# Fitting a helical minibinder to a MoaF-like domain

The target, a MoaF-like domain-containing protein from Actinomycetes, poses a problem of mixed chemistry. Its strands and loops present aromatic and aliphatic side chains right beside hydroxyls, amides and backbone groups. A binder has to cover the greasy parts without stranding polar groups that would otherwise hydrogen-bond to water.

Target sequence: MTGNGFAPPPQNDKIGGPSTTELAGTVIEYTYSTGNRYRMEFDPQTLTFHLLEGSAPPHTVTLPYRARLIRCELYLVTWIVKPGIHVTLLVDLAERLVHVSAMMPPNQWEFFDLGHISVVQLPEESHL

Starting binder, 63 residues in four helices: SLSEALRRSGVFMPAALFAFLKKKGMSLEEYQELRASGSEEEKEKFYEELAKFKEETLKEFDQ

Backbone model:
Amino acid sequence: MTGNGFAPPPQNDKIGGPSTTELAGTVIEYTYSTGNRYRMEFDPQTLTFHLLEGSAPPHTVTLPYRARLIRCELYLVTWIVKPGIHVTLLVDLAERLVHVSAMMPPNQWEFFDLGHISVVQLPEESHL
Amino acid sequence: SLSEALRRSGVFMPAALFAFLKKKGMSLEEYQELRASGSEEEKEKFYEELAKFKEETLKEFDQ
């Protein structure tokens, strides 16, 4: 993606508070209460997720994201596909949980769930 | 398109299930019991209906 999906905010570097790229190189696999399973790979500026369902190869989507360290091993992660489609995850690596909140325009679909992380791959031991 | 954006959201599949359960009046617990102990015929019928719901919903978004 060569730009952003919406106009930038007027207070660019102060809006949203401090951010982090510490998740770069991290891979998680997690499953929502529905049984839908995803693999998510973090780079410094983008994340890539794969739907790991069925016999078809998973589709790969790469999107810009923002993350904030809340406390050790606990991250707030958000991405926007377009105005009106926003996803927020609270990624809890310590407890192996993903808390998700999303609202989507058609019929005000709310998605509010707790997923379980089954795989964590950290970048290199140099972070430990 | 809106349907393409929803597919790229990373949450469409589980969100569509929640919306479908709401339409059917089925709780998440009932769905989880179906997954765990439903017959193959019951599960096949459920997932066929879910797939149709997702397809119809995406078509409505693009109209």

All structures and binding outcomes here came from computation, not experiment. Each step made one mutation in the parent sequence, the best binder up to that point, and was judged against it.

## 1. R35M

R35M, in binder helix 3, was predicted to be harmless. The arginine had only grazed target T34 and G35, and methionine found no lasting partner, so there was apparently little to lose. The parent sequence was kept.

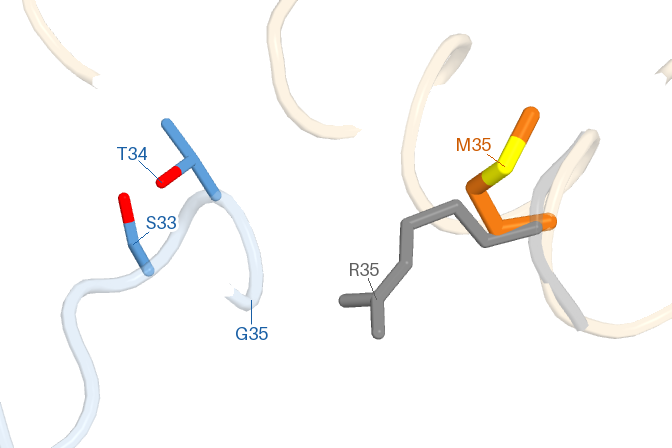
R35M near target S33, T34 and G35, with the old side chain gray, the new one orange and the target's residues blue. These views use one predicted model apiece and draw its polar contacts as dashes; the discussion ignores those that don't recur across predictions.

## 2. M13E

Predicted affinity was higher with M13E, in helix 2. Methionine had rested on target L51, whereas glutamate lay against target A56. Binder R8 gained a hydrogen bond to the backbone of target T62, and binder Y47 met target S55, although binder Y31 lost its hold on target T34. The benefit may have come partly from this wider resettling. M13E was carried forward.

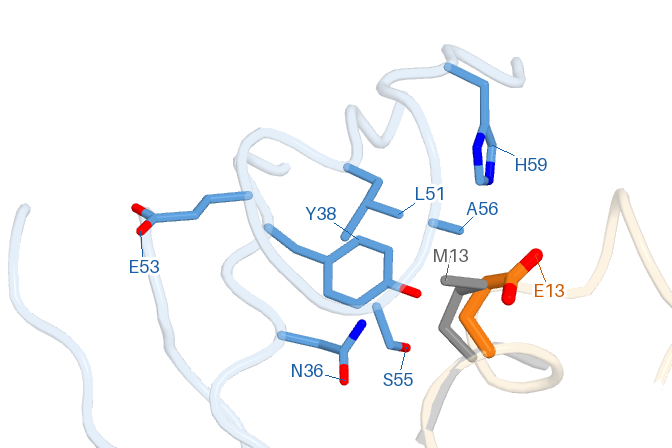
M13E among target Y38, L51, A56 and H59.

## 3. R8Q

The predicted effect of R8Q, in helix 1, was negative. Glutamine still touched target V61 but lost the hydrogen bond to the target's T62 backbone. Arginine's long reach and donor-rich tip probably suited that strand better, and it stayed.

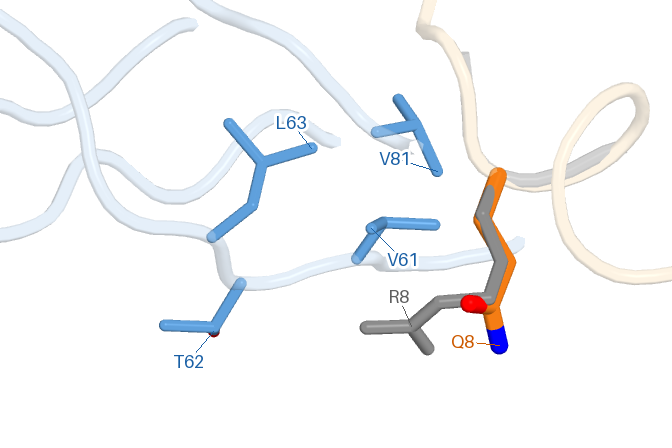
R8Q beside target V61 and T62.

## 4. E13K

E13K made predicted binding much weaker and was discarded. Glutamate had sat against target A56, but the lysine variant could not be placed reliably on the target, leaving no new contacts to interpret. Reversing the charge was a plausible cause.

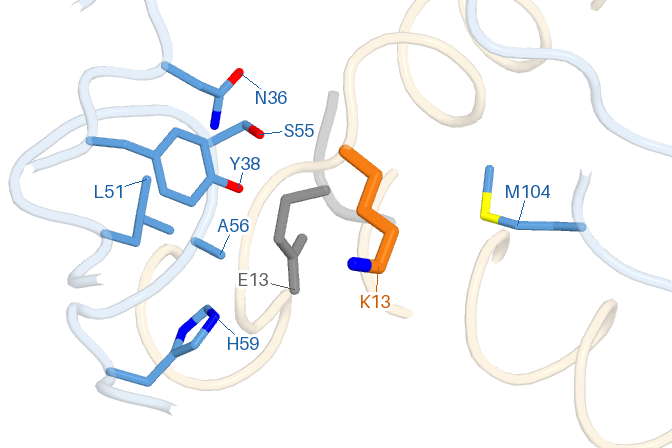
E13K, overlaid on the parent's pose, near target Y38, L51, A56 and H59.

## 5. A5L

In helix 1, A5L was predicted to be harmful. Alanine had touched target K82, and leucine reached target V81 as well. The added contact did not explain the loss, though the larger side chain may have fitted awkwardly. Alanine was retained.

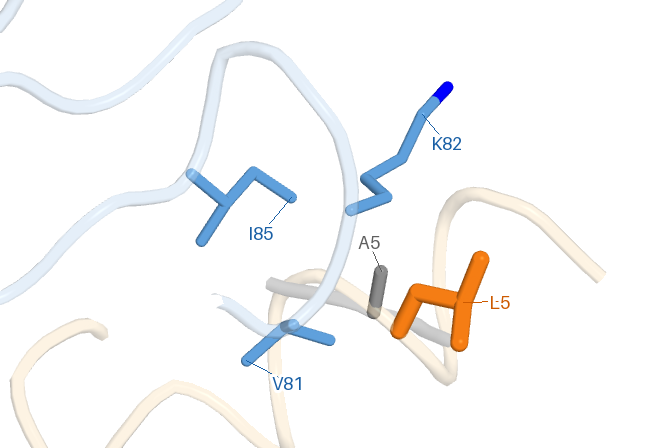
A5L next to target V81, K82 and I85.

## 6. A16P

Predicted affinity was far lower with A16P, which was rejected. Alanine had leaned on target W109, and the proline variant yielded no trustworthy binding arrangement. Proline lacks a backbone NH and restricts backbone angles, so it may have distorted binder helix 2.

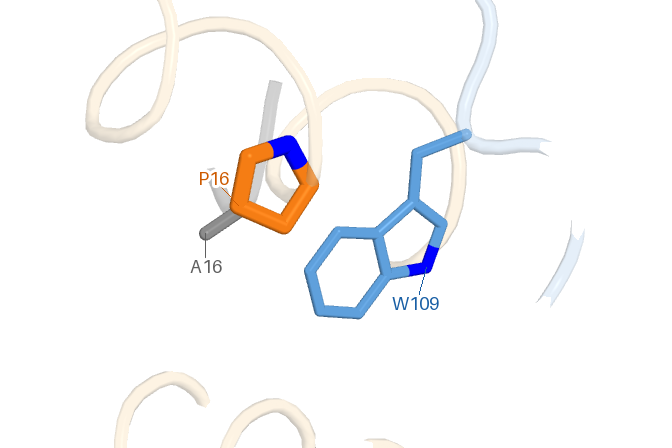
A16P beside target W109.

## 7. P14N

P14N, early in helix 2, was predicted to be helpful and joined the parent sequence. Proline had lain against target Y32, T34, N36 and F111 without hydrogen bonding. Asparagine gave up Y32, kept the others, and hydrogen-bonded to target T34, N36 and Y38. Its short amide, both donor and acceptor, seemed well matched to this polar cluster. Nearby, binder A15 shifted from target F111 to W109, and binder L2 reached target P106.

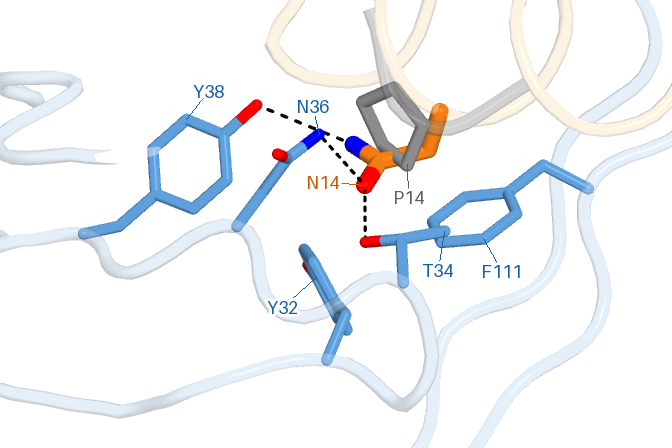
P14N among target Y32, T34, N36, Y38 and F111.

## 8. K54M

With K54M, in helix 4, predicted binding was stronger. Both lysine and methionine only brushed target S55 and A56, so direct contact did not explain it. Elsewhere, binder E13 and the backbone of binder G10 gained hydrogen bonds to target Y38, and E13 met target L51. Binder A16 left target W109, and binder Q32 lost a bond to the target's T34 backbone. Methionine may have acted indirectly, by changing how the binder settled. It was carried forward.

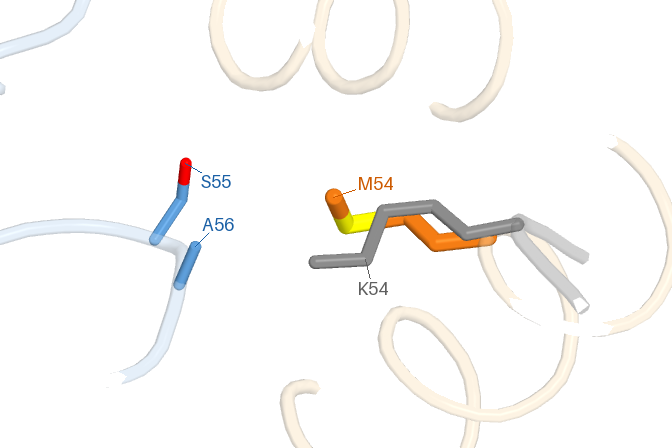
K54M near target S55 and A56.

## 9. N14L

N14L had a strongly negative predicted effect. Leucine touched target Y32, T34, N36, Y38 and F111 but could not reproduce asparagine's hydrogen bonds, and binder V11 lost target F111. Although similar in size, leucine probably covered polar groups without giving them a partner. Asparagine stayed.

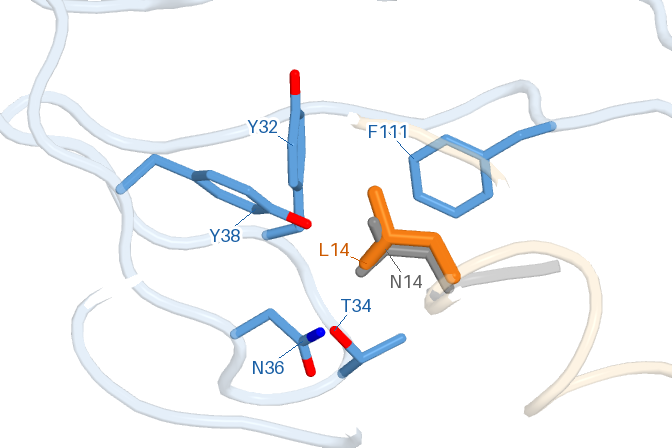
N14L among target Y32, T34, N36, Y38 and F111.

## 10. R8L

Predicted binding was weaker with R8L, so arginine was kept. Like glutamine in step 3, leucine preserved contact with target V61 and lost the bond to the target's T62 backbone. A polar and a nonpolar replacement sharing this loss suggested that the bond mattered.

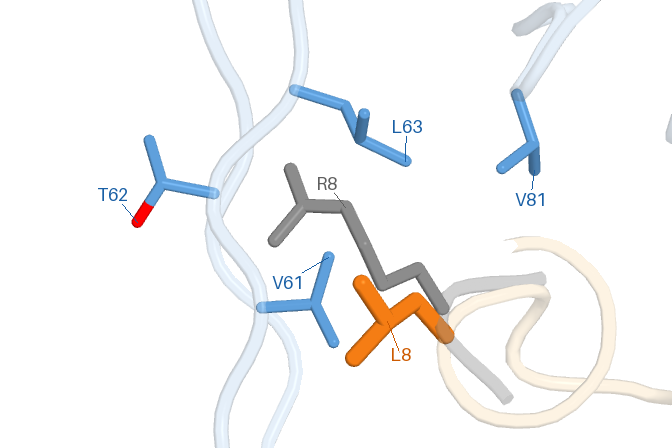
R8L beside target V61 and T62.

## 11. L17F

L17F, in helix 2, lowered predicted affinity and was dropped. Leucine had spanned target T34 and S55, while phenylalanine touched only T34. Binder Y31 gained a hydrogen bond to the target's T34 backbone, but binder S9 and Q32 lost theirs to target W79 and S33. The rigid ring may have nudged the binder out of position.

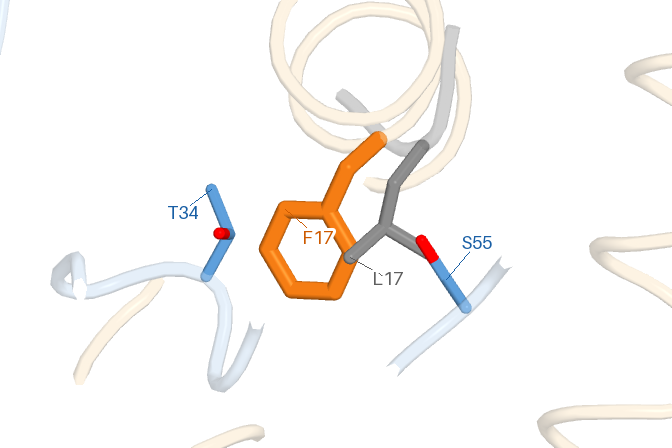
L17F with target T34 and S55.

## 12. A19I

Predicted affinity was essentially unchanged by A19I, in helix 2. Both side chains touched target W109. Binder A16 regained that tryptophan, while binder L17 lost target S55 and binder R35 lost a salt bridge to target E53. The extra bulk brought no evident net benefit, and alanine remained.

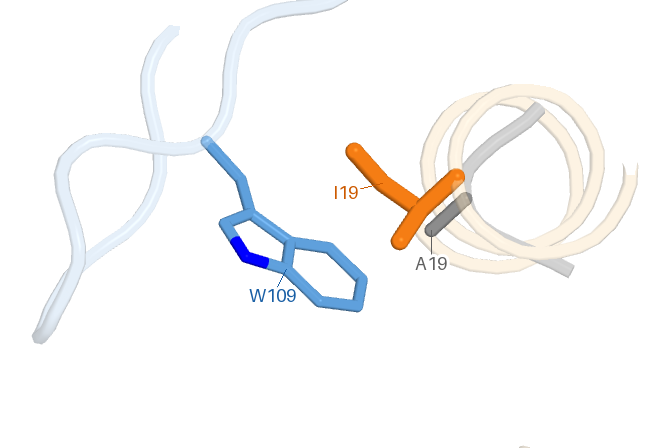
A19I beside target W109.

## 13. G10D

G10D, in the loop after helix 1, was predicted to be very harmful. Glycine's backbone had hydrogen-bonded to target Y38; aspartate instead pressed against target Y38 and F49. Binder S9 lost its bond to target W79, and binder V11 lost target V87 and F111. A charged side chain among aromatic rings probably displaced this closely fitted loop. Glycine was kept.

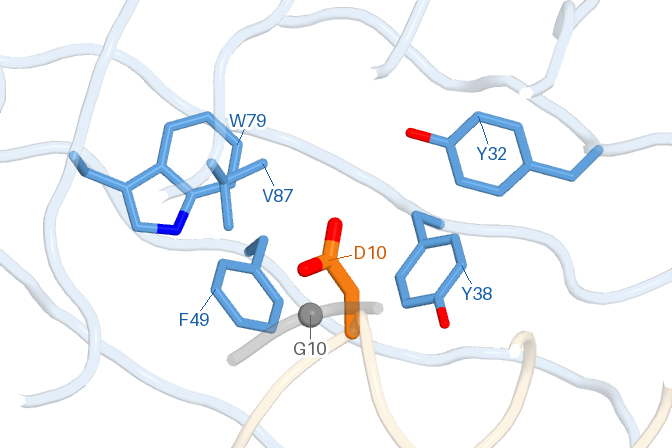
G10D among target Y32, Y38, F49, W79 and V87.

## 14. L6V

The predicted effect of L6V, in helix 1, was neutral. The shorter valine held on to target I85 but no longer reached target M104, and the salt bridge from binder R35 to target E53 disappeared. Neither lost contact appeared essential. The parent sequence stood.

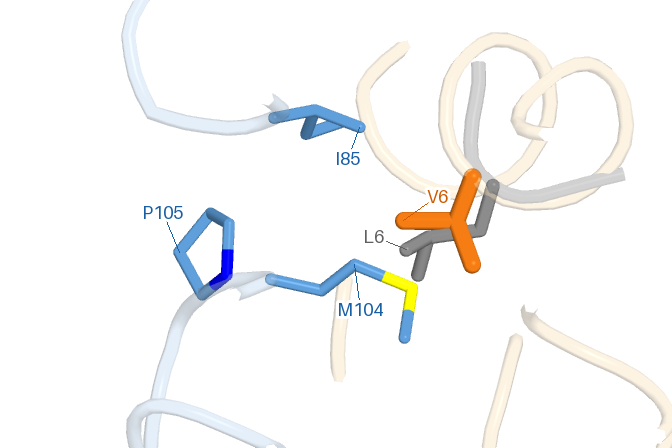
L6V near target I85, M104 and P105.

## 15. E13Q

E13Q left predicted binding far weaker and was not adopted. Glutamate had hydrogen-bonded to target Y38 and nestled against Y38, L51 and A56. Glutamine bonded to target Y38 and H59 but lost that snug fit, while binder S9, G10 and V11 lost their links to target W79, Y38 and V87, respectively. Since methionine, lysine and glutamine all fared worse than glutamate, the carboxylate itself seemed important, although no salt bridge was seen to explain why.

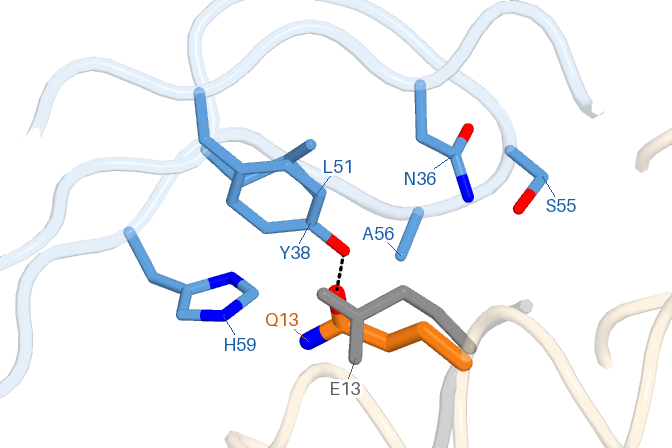
E13Q among target Y38, L51, A56 and H59.

## 16. F18M

In helix 2, F18M was predicted to be harmless. Phenylalanine had touched target T34 and F111, and methionine kept only T34. The contact between the aromatic rings therefore seemed dispensable, but with nothing gained, phenylalanine stayed.

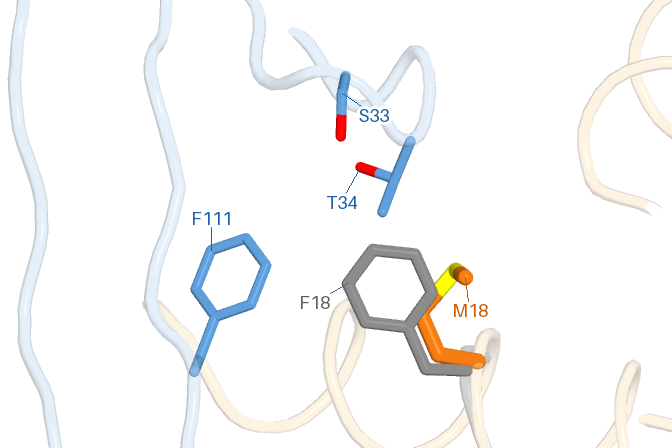
F18M near target S33, T34 and F111.

## 17. N14Q

Predicted affinity fell sharply with N14Q. Glutamine still hydrogen-bonded to target N36 and Y38 and added contact with target Y32, but the bond to target T34 was gone, and binder E13 slipped off target A56. One extra methylene apparently misplaced the amide. Together with proline and leucine, this suggested that both polarity and length mattered, and asparagine was retained.

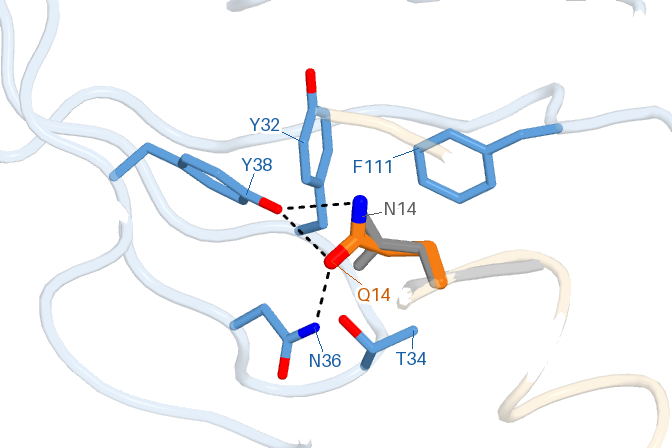
N14Q among target Y32, T34, N36, Y38 and F111.

## 18. L17R

The predicted effect of L17R was strongly negative. Where leucine had simply rested on target T34 and S55, arginine hydrogen-bonded to the target's T34 backbone, N36 and S55. However, binder E13 lost its bond to target Y38, and binder A15 and L28 lost target W109 and S33. The new bonds may not have repaid the cost of desolvating a charge and shifting its neighbors. As with phenylalanine, a larger residue seemed to disturb the fit, and leucine stayed.

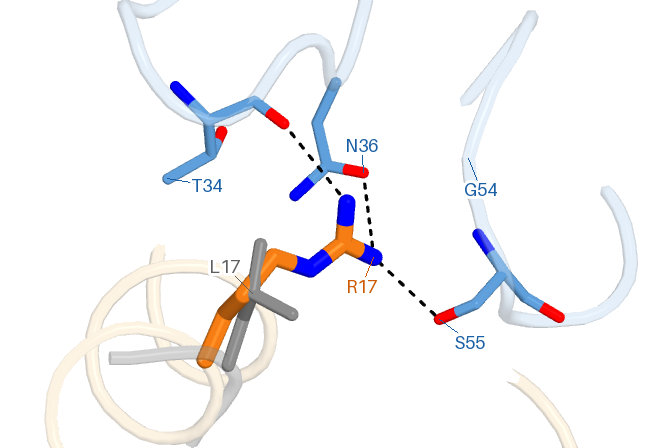
L17R near target T34, N36, G54 and S55.

## The best design

The best design emerged at step 8 and carried M13E, P14N and K54M. Its predicted binding was much stronger than that of the starting binder, and its interface was modelled with confidence.

Final sequence: SLSEALRRSGVFENAALFAFLKKKGMSLEEYQELRASGSEEEKEKFYEELAKFMEETLKEFDQ

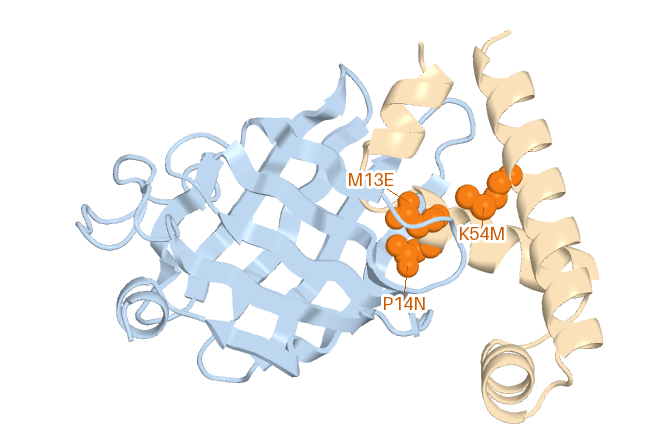
The final complex, with the target pale blue, the binder pale orange and the side chains that differ from the start as orange spheres.

## What this target wants

The predictions favor a precise polar center. Binder position 14 wants asparagine, which reaches target T34, N36 and Y38, and position 13 wants glutamate beside target Y38, L51 and A56. The preceding binder loop fits closely, with backbone hydrogen bonds from S9 to target W79 and from G10 to target Y38. Arginine is preferred at binder position 8, where it reaches the target's T62 backbone.

Nonpolar contacts surround this center. Binder V11 meets target V87, A102, M104 and F111, while binder F12, A15 and F61 gather around target W109, although those positions were not varied. The predictions favor leucine at binder position 17, alanine over leucine at 5, and methionine over lysine at 54, the last probably for indirect reasons. Binder positions 6, 18, 19 and 35 each tolerated the one substitution tried.

The changes to avoid, by these predictions, are removing or reversing the charge at binder position 13, a longer or nonpolar residue at 14, aspartate at 10, proline at 16, and large aromatic or cationic side chains at 17. Added contacts are no guarantee of stronger predicted binding, especially when they come at the expense of those around target Y38.